The target is an immunity protein 30 domain-containing protein from Prevotellaceae: MDKIAEIKKEIEIIDTVDDSNISDLEALCEDIIELNNEGWDTAILMDPLFRILEKNPEFDFGMPGQIVHTLEKYYKKGLEQELFKSLNRKPTFYTLWMLNRIINGTSDSKEKECYLEMLRNILQMEIPDYLKEQTQYLINLYL

The starting design is a 72-residue minibinder: VSDSLLRFAIFIARDNVYDLIHRPGFDEEALMAQLEATVRFLLENAETPEQEERVREAYREIVAGLEEAARQ

Modelled complex:
Amino acid sequence: MDKIAEIKKEIEIIDTVDDSNISDLEALCEDIIELNNEGWDTAILMDPLFRILEKNPEFDFGMPGQIVHTLEKYYKKGLEQELFKSLNRKPTFYTLWMLNRIINGTSDSKEKECYLEMLRNILQMEIPDYLKEQTQYLINLYL
Amino acid sequence: VSDSLLRFAIFIARDNVYDLIHRPGFDEEALMAQLEATVRFLLENAETPEQEERVREAYREIVAGLEEAARQ
Repeated sequence: MDKIAEIKKEIEIIDTVDDSNISDLEALCEDIIELNNEGWDTAILMDPLFRILEKNPEFDFGMPGQIVHTLEKYYKKGLEQELFKSLNRKPTFYTLWMLNRIINGTSDSKEKECYLEMLRNILQMEIPDYLKEQTQYLINLYL
Repeated sequence: VSDSLLRFAIFIARDNVYDLIHRPGFDEEALMAQLEATVRFLLENAETPEQEERVREAYREIVAGLEEAARQ
């Protein structure tokens, strides 16, 4: 089993994140960054990291935290597509925050309108009221 | 506002100021106008003195960080 496949399995088995395992998760993220810097194609590792955020919607990973930091290495290298998949599965504090950072980095008005439409679609999902409030806040921020 | 929205809005405001000032061609006037509109909105909708103080503290911290970055 290659290194990338091992890392993928190690992340996939993490369900609840807490003080007992956050350091192990952060070490795995550092390993991903090392492999990426060495030229390996690590993009398959985005999905399990997004699923960690989805499974732990109330955990404070930091500002932005190692998971978000690692994922943002894929900006314009597949990040947007995987982020949209994650948002369609289960929006969270951090994935809404990541979408905001993408909108702020976007100068193309047509692309920006696509992201605003994404926010409107999220608002229609079956999600907790606090996430609807956060989603609506982002929509209002960019009108 | 809910405490959840207050926390989110503060994170967004802080991130927008600090992240965007390091990008080429950022519009400082627009960024400051957005920050001030955010603070005004949150203060007008604060439900407790604790929420109000949290917003004012966040504004001071963000502005102090911006002034520090401007000296670099």

The site comprises two helical stretches of the target, Phe93 to Gly105 and Tyr130 to Tyr142, with nearby loop residues including Asp60, Gly62, Met63 and Pro64. The binder initially meets it mainly through helix 1. All structures and outcomes here are computed, and none has been measured in the laboratory.

Each design is made from, and compared with, the best so far, termed the incumbent. Mutations are always in the binder; other residues mentioned belong to the binder if numbered below 60, and otherwise to the target unless specified.

## Design 1

The mutation p.Asp15Ser replaces a helix 1 aspartate that hydrogen-bonds to Trp97 and forms a salt bridge with Arg101. Predicted binding is stronger, and this design becomes the incumbent. Serine gives up the salt bridge but keeps the hydrogen bond, resting against Met63 and Trp97. Stripping water from a carboxylate beside these hydrophobic residues may cost more than the bridge repays.

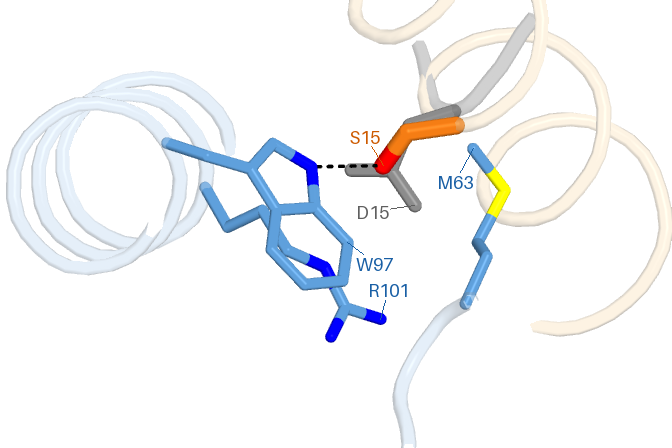
The site of p.Asp15Ser, with the old side chain gray, the new one orange, and target Met63, Trp97 and Arg101 blue. Throughout, dashed lines are the polar contacts of just the one model drawn; a bond that most other predictions lack is treated as absent in the text.

## Design 2

In p.Arg7Lys+p.Gln34Arg+p.Phe41Trp, the original residues touch Phe93, Leu141 and Tyr137, respectively. Predicted binding is essentially unchanged, so the incumbent stays. Lys7 still meets Phe93, while on helix 2 Arg34 has no lasting partner and Trp41 only grazes Tyr137, suggesting that these two helix 2 contacts contribute little.

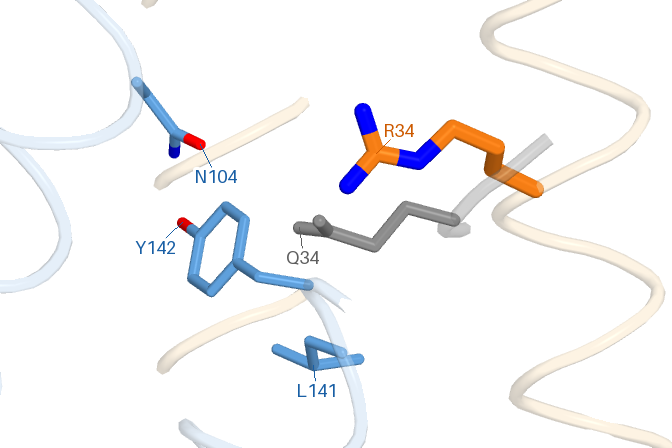
p.Gln34Arg beside target Asn104, Leu141 and Tyr142.

## Design 3

The pair p.Phe11Tyr+p.Gln34Ile alters a helix 1 ring lying among Gly62, Met63, Phe93, Tyr94 and Trp97, and the glutamine touching Leu141. The result is weaker predicted binding. Tyr11 loses Gly62 and Tyr94, and Ile34 leaves Leu141. The added hydroxyl may suit this largely nonpolar pocket poorly, although neither mutation is isolated.

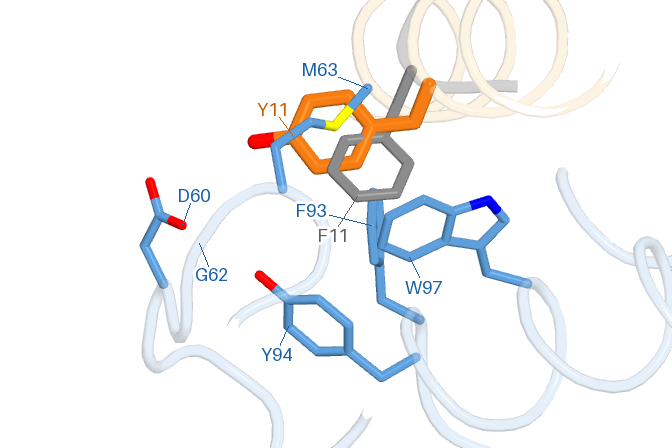
p.Phe11Tyr among target Asp60, Gly62, Met63, Phe93, Tyr94 and Trp97.

## Design 4

Before p.Ser2His+p.Ser15Gln+p.Leu31His, Ser2 hydrogen-bonds to Glu133, Ser15 to Trp97, and Leu31 leans on Asn104. Predicted binding weakens. Both histidines merely brush those partners, and Gln15 touches Trp97 without bonding to it. The two lost hydrogen bonds offer a plausible explanation.

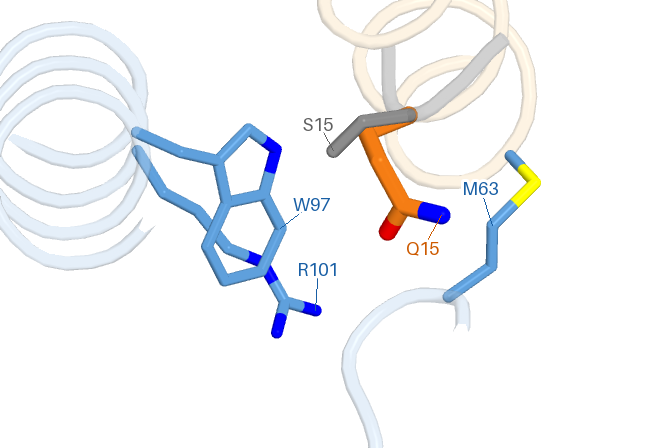
p.Ser15Gln with target Met63, Trp97 and Arg101.

## Design 5

The combination p.Phe11Tyr+p.Ser15Asp+p.Asp19Ala changes the ring beside Met63 and Phe93, the serine bonded to Trp97, and an aspartate paired with Arg101. Binding is predicted to be weaker. Tyr11 again loses Gly62 and Tyr94, and the salt bridge to Arg101 now comes from Asp15. Reversing the first design's gain could account for the decline by itself.

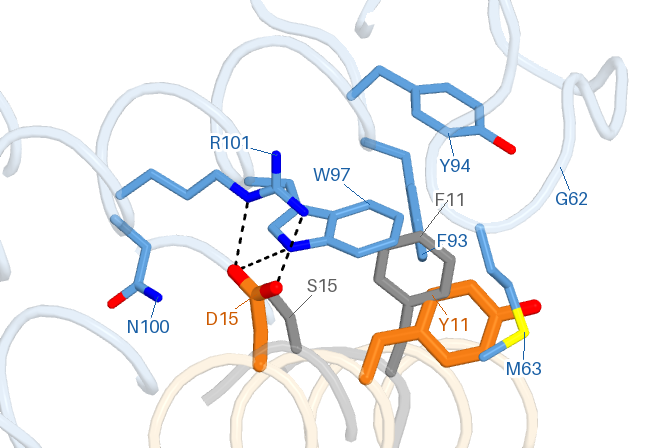
p.Phe11Tyr+p.Ser15Asp near target Met63, Phe93, Tyr94, Trp97 and Arg101.

## Design 6

With p.Ser15Asp+p.Thr38Ile+p.Ala69Tyr, the residues replaced are the serine on Trp97, a helix 2 threonine hydrogen-bonded to Tyr137, and a helix 3 alanine without a stable partner. Predicted binding comes out weaker. Ile38 reaches Leu141, binder Tyr69 stays free of the target, and Asp15 pairs with Arg101 as Asp19 lets go. Aspartate at 15 is again a likely burden.

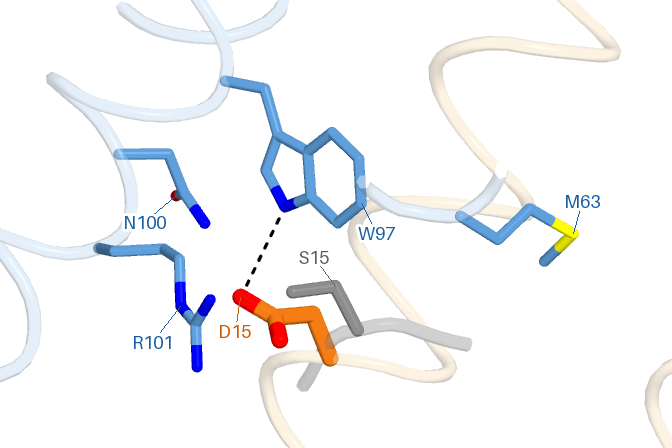
p.Ser15Asp with target Met63, Trp97, Asn100 and Arg101.

## Design 7

The mutations p.Ser15Met+p.Asn16His replace neighbours hydrogen-bonded to Trp97 and Asn104, respectively. Little changes in predicted binding. Met15 lies against Met63, Pro64 and Trp97, whereas His16 finds no steady partner. New nonpolar contact may offset the lost bonds, so position 15 apparently need not be small.

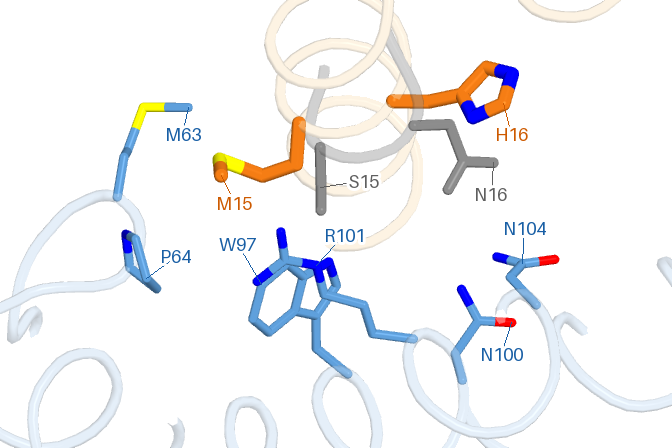
p.Ser15Met+p.Asn16His facing target Met63, Pro64, Trp97 and Asn104.

## Design 8

In p.Phe8Ile+p.Ala9Leu, the outgoing helix 1 phenylalanine sits among Phe93, Leu96, Gln134, Tyr137 and Leu138, and the alanine abuts Tyr137. Predicted binding is far weaker. The binder can no longer be placed reliably, so its new contacts are unknown. Isoleucine may underfill the ring's pocket, leucine may crowd Tyr137, or both.

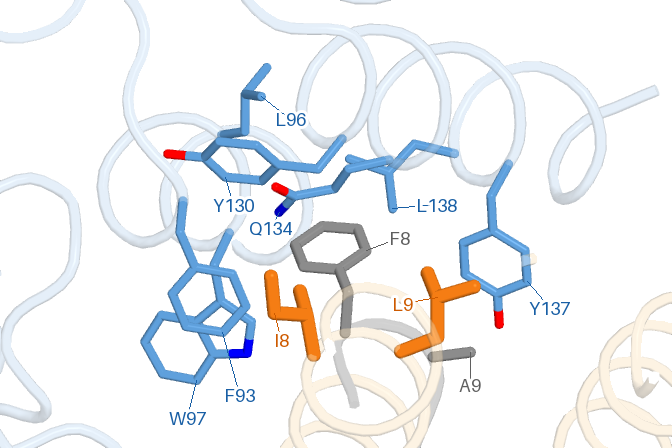
p.Phe8Ile+p.Ala9Leu with target Phe93, Leu96, Gln134, Tyr137 and Leu138.

## Design 9

The single mutation p.Ile12Val shortens a helix 1 side chain touching Trp97, Asn100 and Leu138. Predicted binding holds level, and the incumbent remains. Valine only skims these residues and Leu141, which suggests that isoleucine's extra carbon adds little.

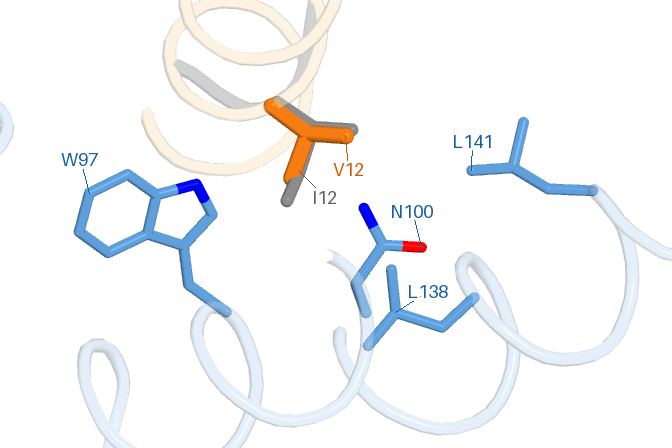
p.Ile12Val among target Trp97, Asn100, Leu138 and Leu141.

## Design 10

All three residues replaced in p.Phe11Met+p.Ile12Val+p.Ser15Asp contact Trp97. This design is predicted to bind much more weakly. Met11 keeps Met63, Phe93 and Trp97 but loses Gly62 and Tyr94, Val12 retains only Asn100, and Asp15 bridges to Arg101 with no hydrogen bond to Trp97. Looser packing may compound the cost of the aspartate.

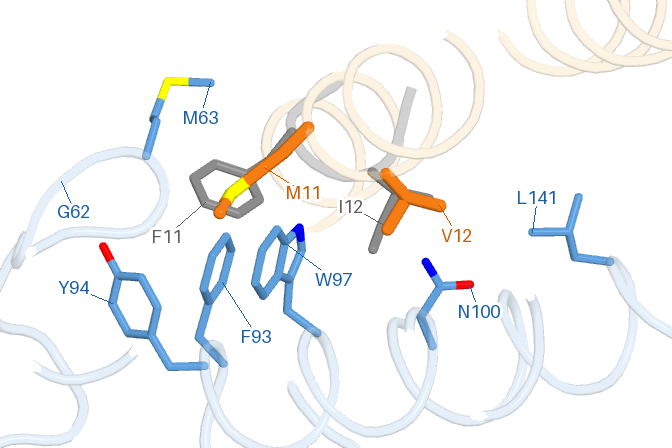
p.Phe11Met+p.Ile12Val near target Met63, Phe93, Trp97 and Asn100.

## Design 11

The mutation p.Val63Ala trims a residue in the binder's helix 3 that has no persistent target contact. Predicted binding stays about the same. Alanine makes no such contact either, as expected of a position outside the interface.

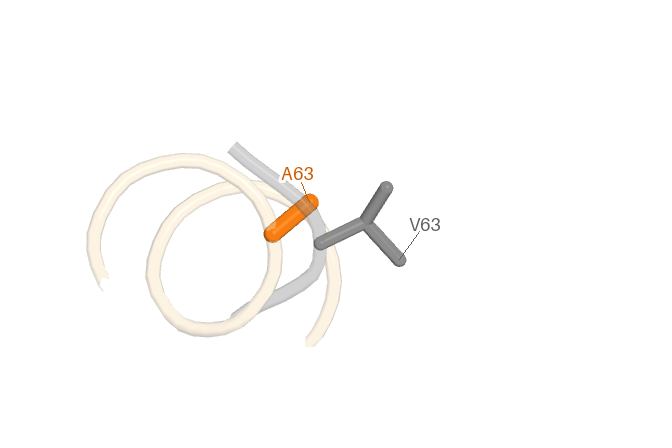
p.Val63Ala in the binder, with no target residue near enough to draw.

## Design 12

The pair p.Ile12Val+p.Thr38Ile replaces the isoleucine on Trp97, Asn100 and Leu138, and the threonine bonded to Tyr137. Predicted binding strengthens, and both mutations join Ser15 in the incumbent. Val12 meets Asn100 and Leu138, while Ile38 settles against Leu141. Since valine alone is neutral, the gain points to Ile38, at least alongside Val12, probably through hydrophobic contact. In design 6, Asp15 may mask that benefit.

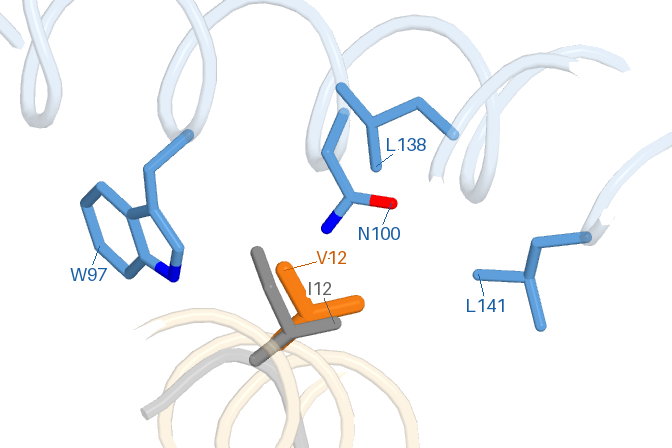
p.Ile12Val beside target Trp97, Asn100, Leu138 and Leu141.

## Design 13

Ahead of p.Phe11Trp+p.Tyr18Met, Phe11 contacts Met63, Pro64, Phe93, Tyr94 and Trp97, and Tyr18 grazes Arg101. No clear change in predicted binding follows. Trp11 adds Gly62 and a backbone hydrogen bond to Trp97, while Met18 has no lasting partner. The pocket seems to accept a larger ring, though a gain there could be cancelled at position 18.

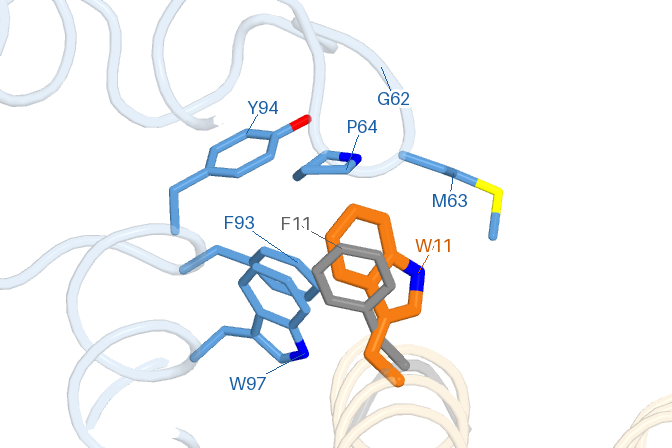
p.Phe11Trp among target Gly62, Met63, Pro64, Phe93, Tyr94 and Trp97.

## Design 14

The set p.Val12Met+p.Asn16Thr+p.Ile38Leu alters the valine on Asn100 and Leu138, an asparagine now hydrogen-bonded to Asn100, Asn104 and Tyr142, and the isoleucine on Leu141. Predicted binding is comparable to the incumbent's. Met12 keeps Leu138, Thr16 disengages, and Leu38 turns to Tyr137. Either Asn16's bonds are worth little, or new contacts, such as a hydrogen bond from Ser15 to Arg101, compensate.

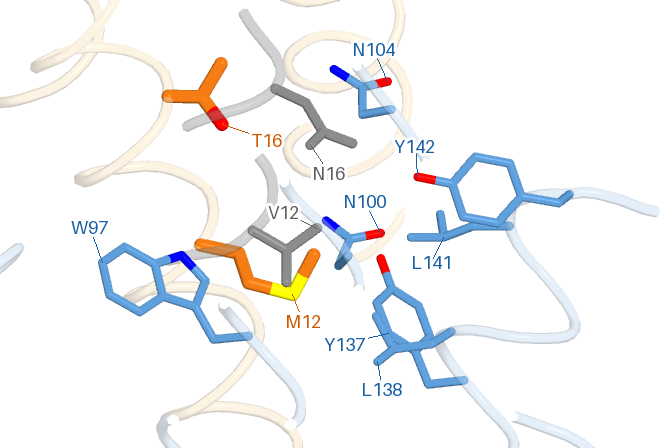
p.Val12Met+p.Asn16Thr near target Asn100, Asn104, Leu138 and Tyr142.

## Design 15

With p.Tyr18Glu, an acidic residue replaces the helix 1 tyrosine that lightly touches Arg101. Predicted binding is weaker. Glutamate forms no salt bridge with the arginine, nor any other stable contact, and the contacts do not explain the decline.

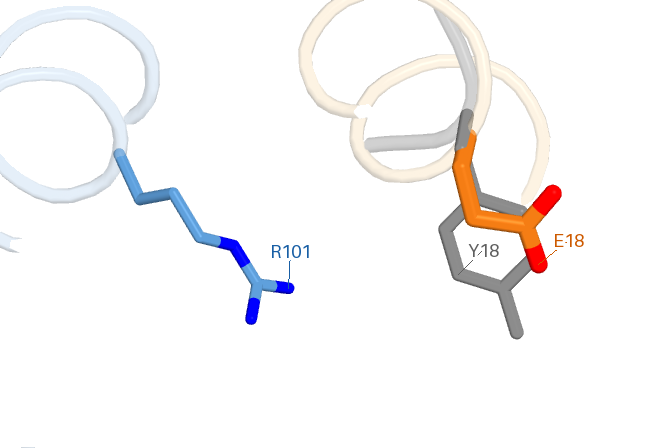
p.Tyr18Glu beside target Arg101.

## Design 16

The combination p.Phe11Met+p.His22Lys+p.Val63Ala replaces the ring among Met63, Pro64, Phe93, Tyr94 and Trp97, plus two residues lacking steady target contact. Stronger predicted binding makes this the incumbent. Met11 keeps all those partners except Tyr94 and adds a backbone hydrogen bond to Trp97, while Arg7 gains one to the backbone of Gly62. Lys22 lies near the like-charged Arg101, an unlikely source of benefit, and p.Val63Ala is neutral in design 11. A flexible methionine fitting the pocket is thus plausible but unproven, and design 10 suggests that any advantage depends on its neighbours.

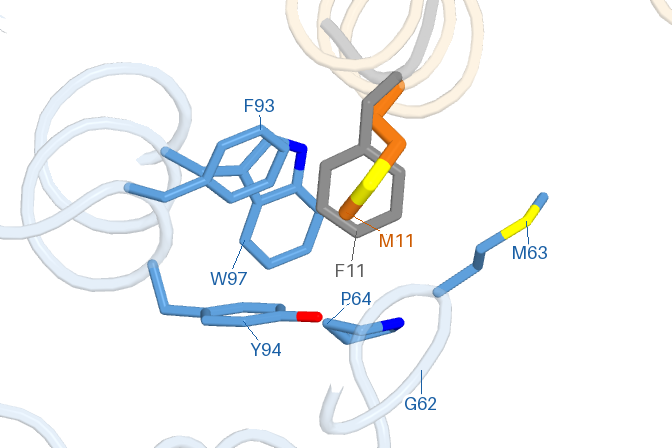
p.Phe11Met among target Gly62, Met63, Pro64, Phe93, Tyr94 and Trp97.

## Design 17

In p.Ser2Gln+p.Phe8Arg+p.Arg23Ile, two loop residues hydrogen-bonded to Glu133 and the Gly105 backbone change along with the ring between Phe93 and Tyr137. Predicted binding becomes far weaker, and no dependable binding arrangement emerges. Placing a charge in Phe8's mostly hydrophobic pocket is the likeliest cause, although the loop mutations may contribute.

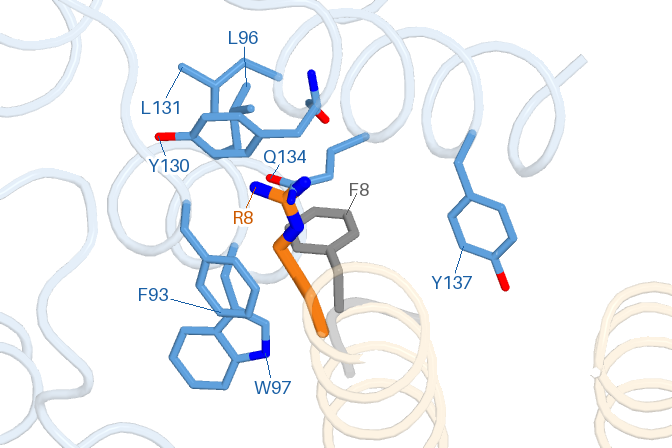
p.Phe8Arg laid onto the earlier design's pose, near target Phe93, Leu96, Trp97, Gln134 and Tyr137.

## The resulting binder and the target's preferences

The best overall is design 16: VSDSLLRFAIMVARSNVYDLIKRPGFDEEALMAQLEAIVRFLLENAETPEQEERVREAYREIAAGLEEAARQ

It carries p.Phe11Met+p.Ile12Val+p.Asp15Ser+p.His22Lys+p.Thr38Ile+p.Val63Ala. Its predicted binding is far stronger than the starting design's, and its interface is modelled with confidence.

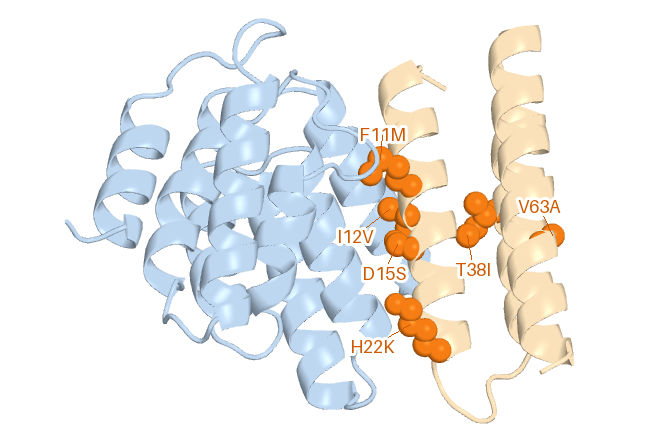
The final complex, with the target pale blue, the binder pale orange, and side chains that differ from the start as orange spheres.

The predictions favor a hydrophobic face on helix 1, built around Phe8 between the two target helical stretches. Both designs that replace this ring lose much of their predicted binding, though neither changes it alone. Position 11 accepts a sizeable nonpolar residue against Met63, Phe93 and Trp97, with methionine in the best design, and valine suffices at 12. At 15, neutral serine is preferred to aspartate despite the latter's salt bridge. On helix 2, isoleucine against Leu141 is favored over threonine at 38.

Polar contacts surround this core: Ser2 with Glu133, Ser4 with Gln134, Arg7 with Asp60, and Asp19 with Arg101. Their individual worth is untested, and Asn16 appears replaceable. The predictions argue against aspartate at 15 and glutamate at 18 and, on evidence from combined mutations only, against losing the ring at 8, enlarging Ala9, or placing tyrosine at 11.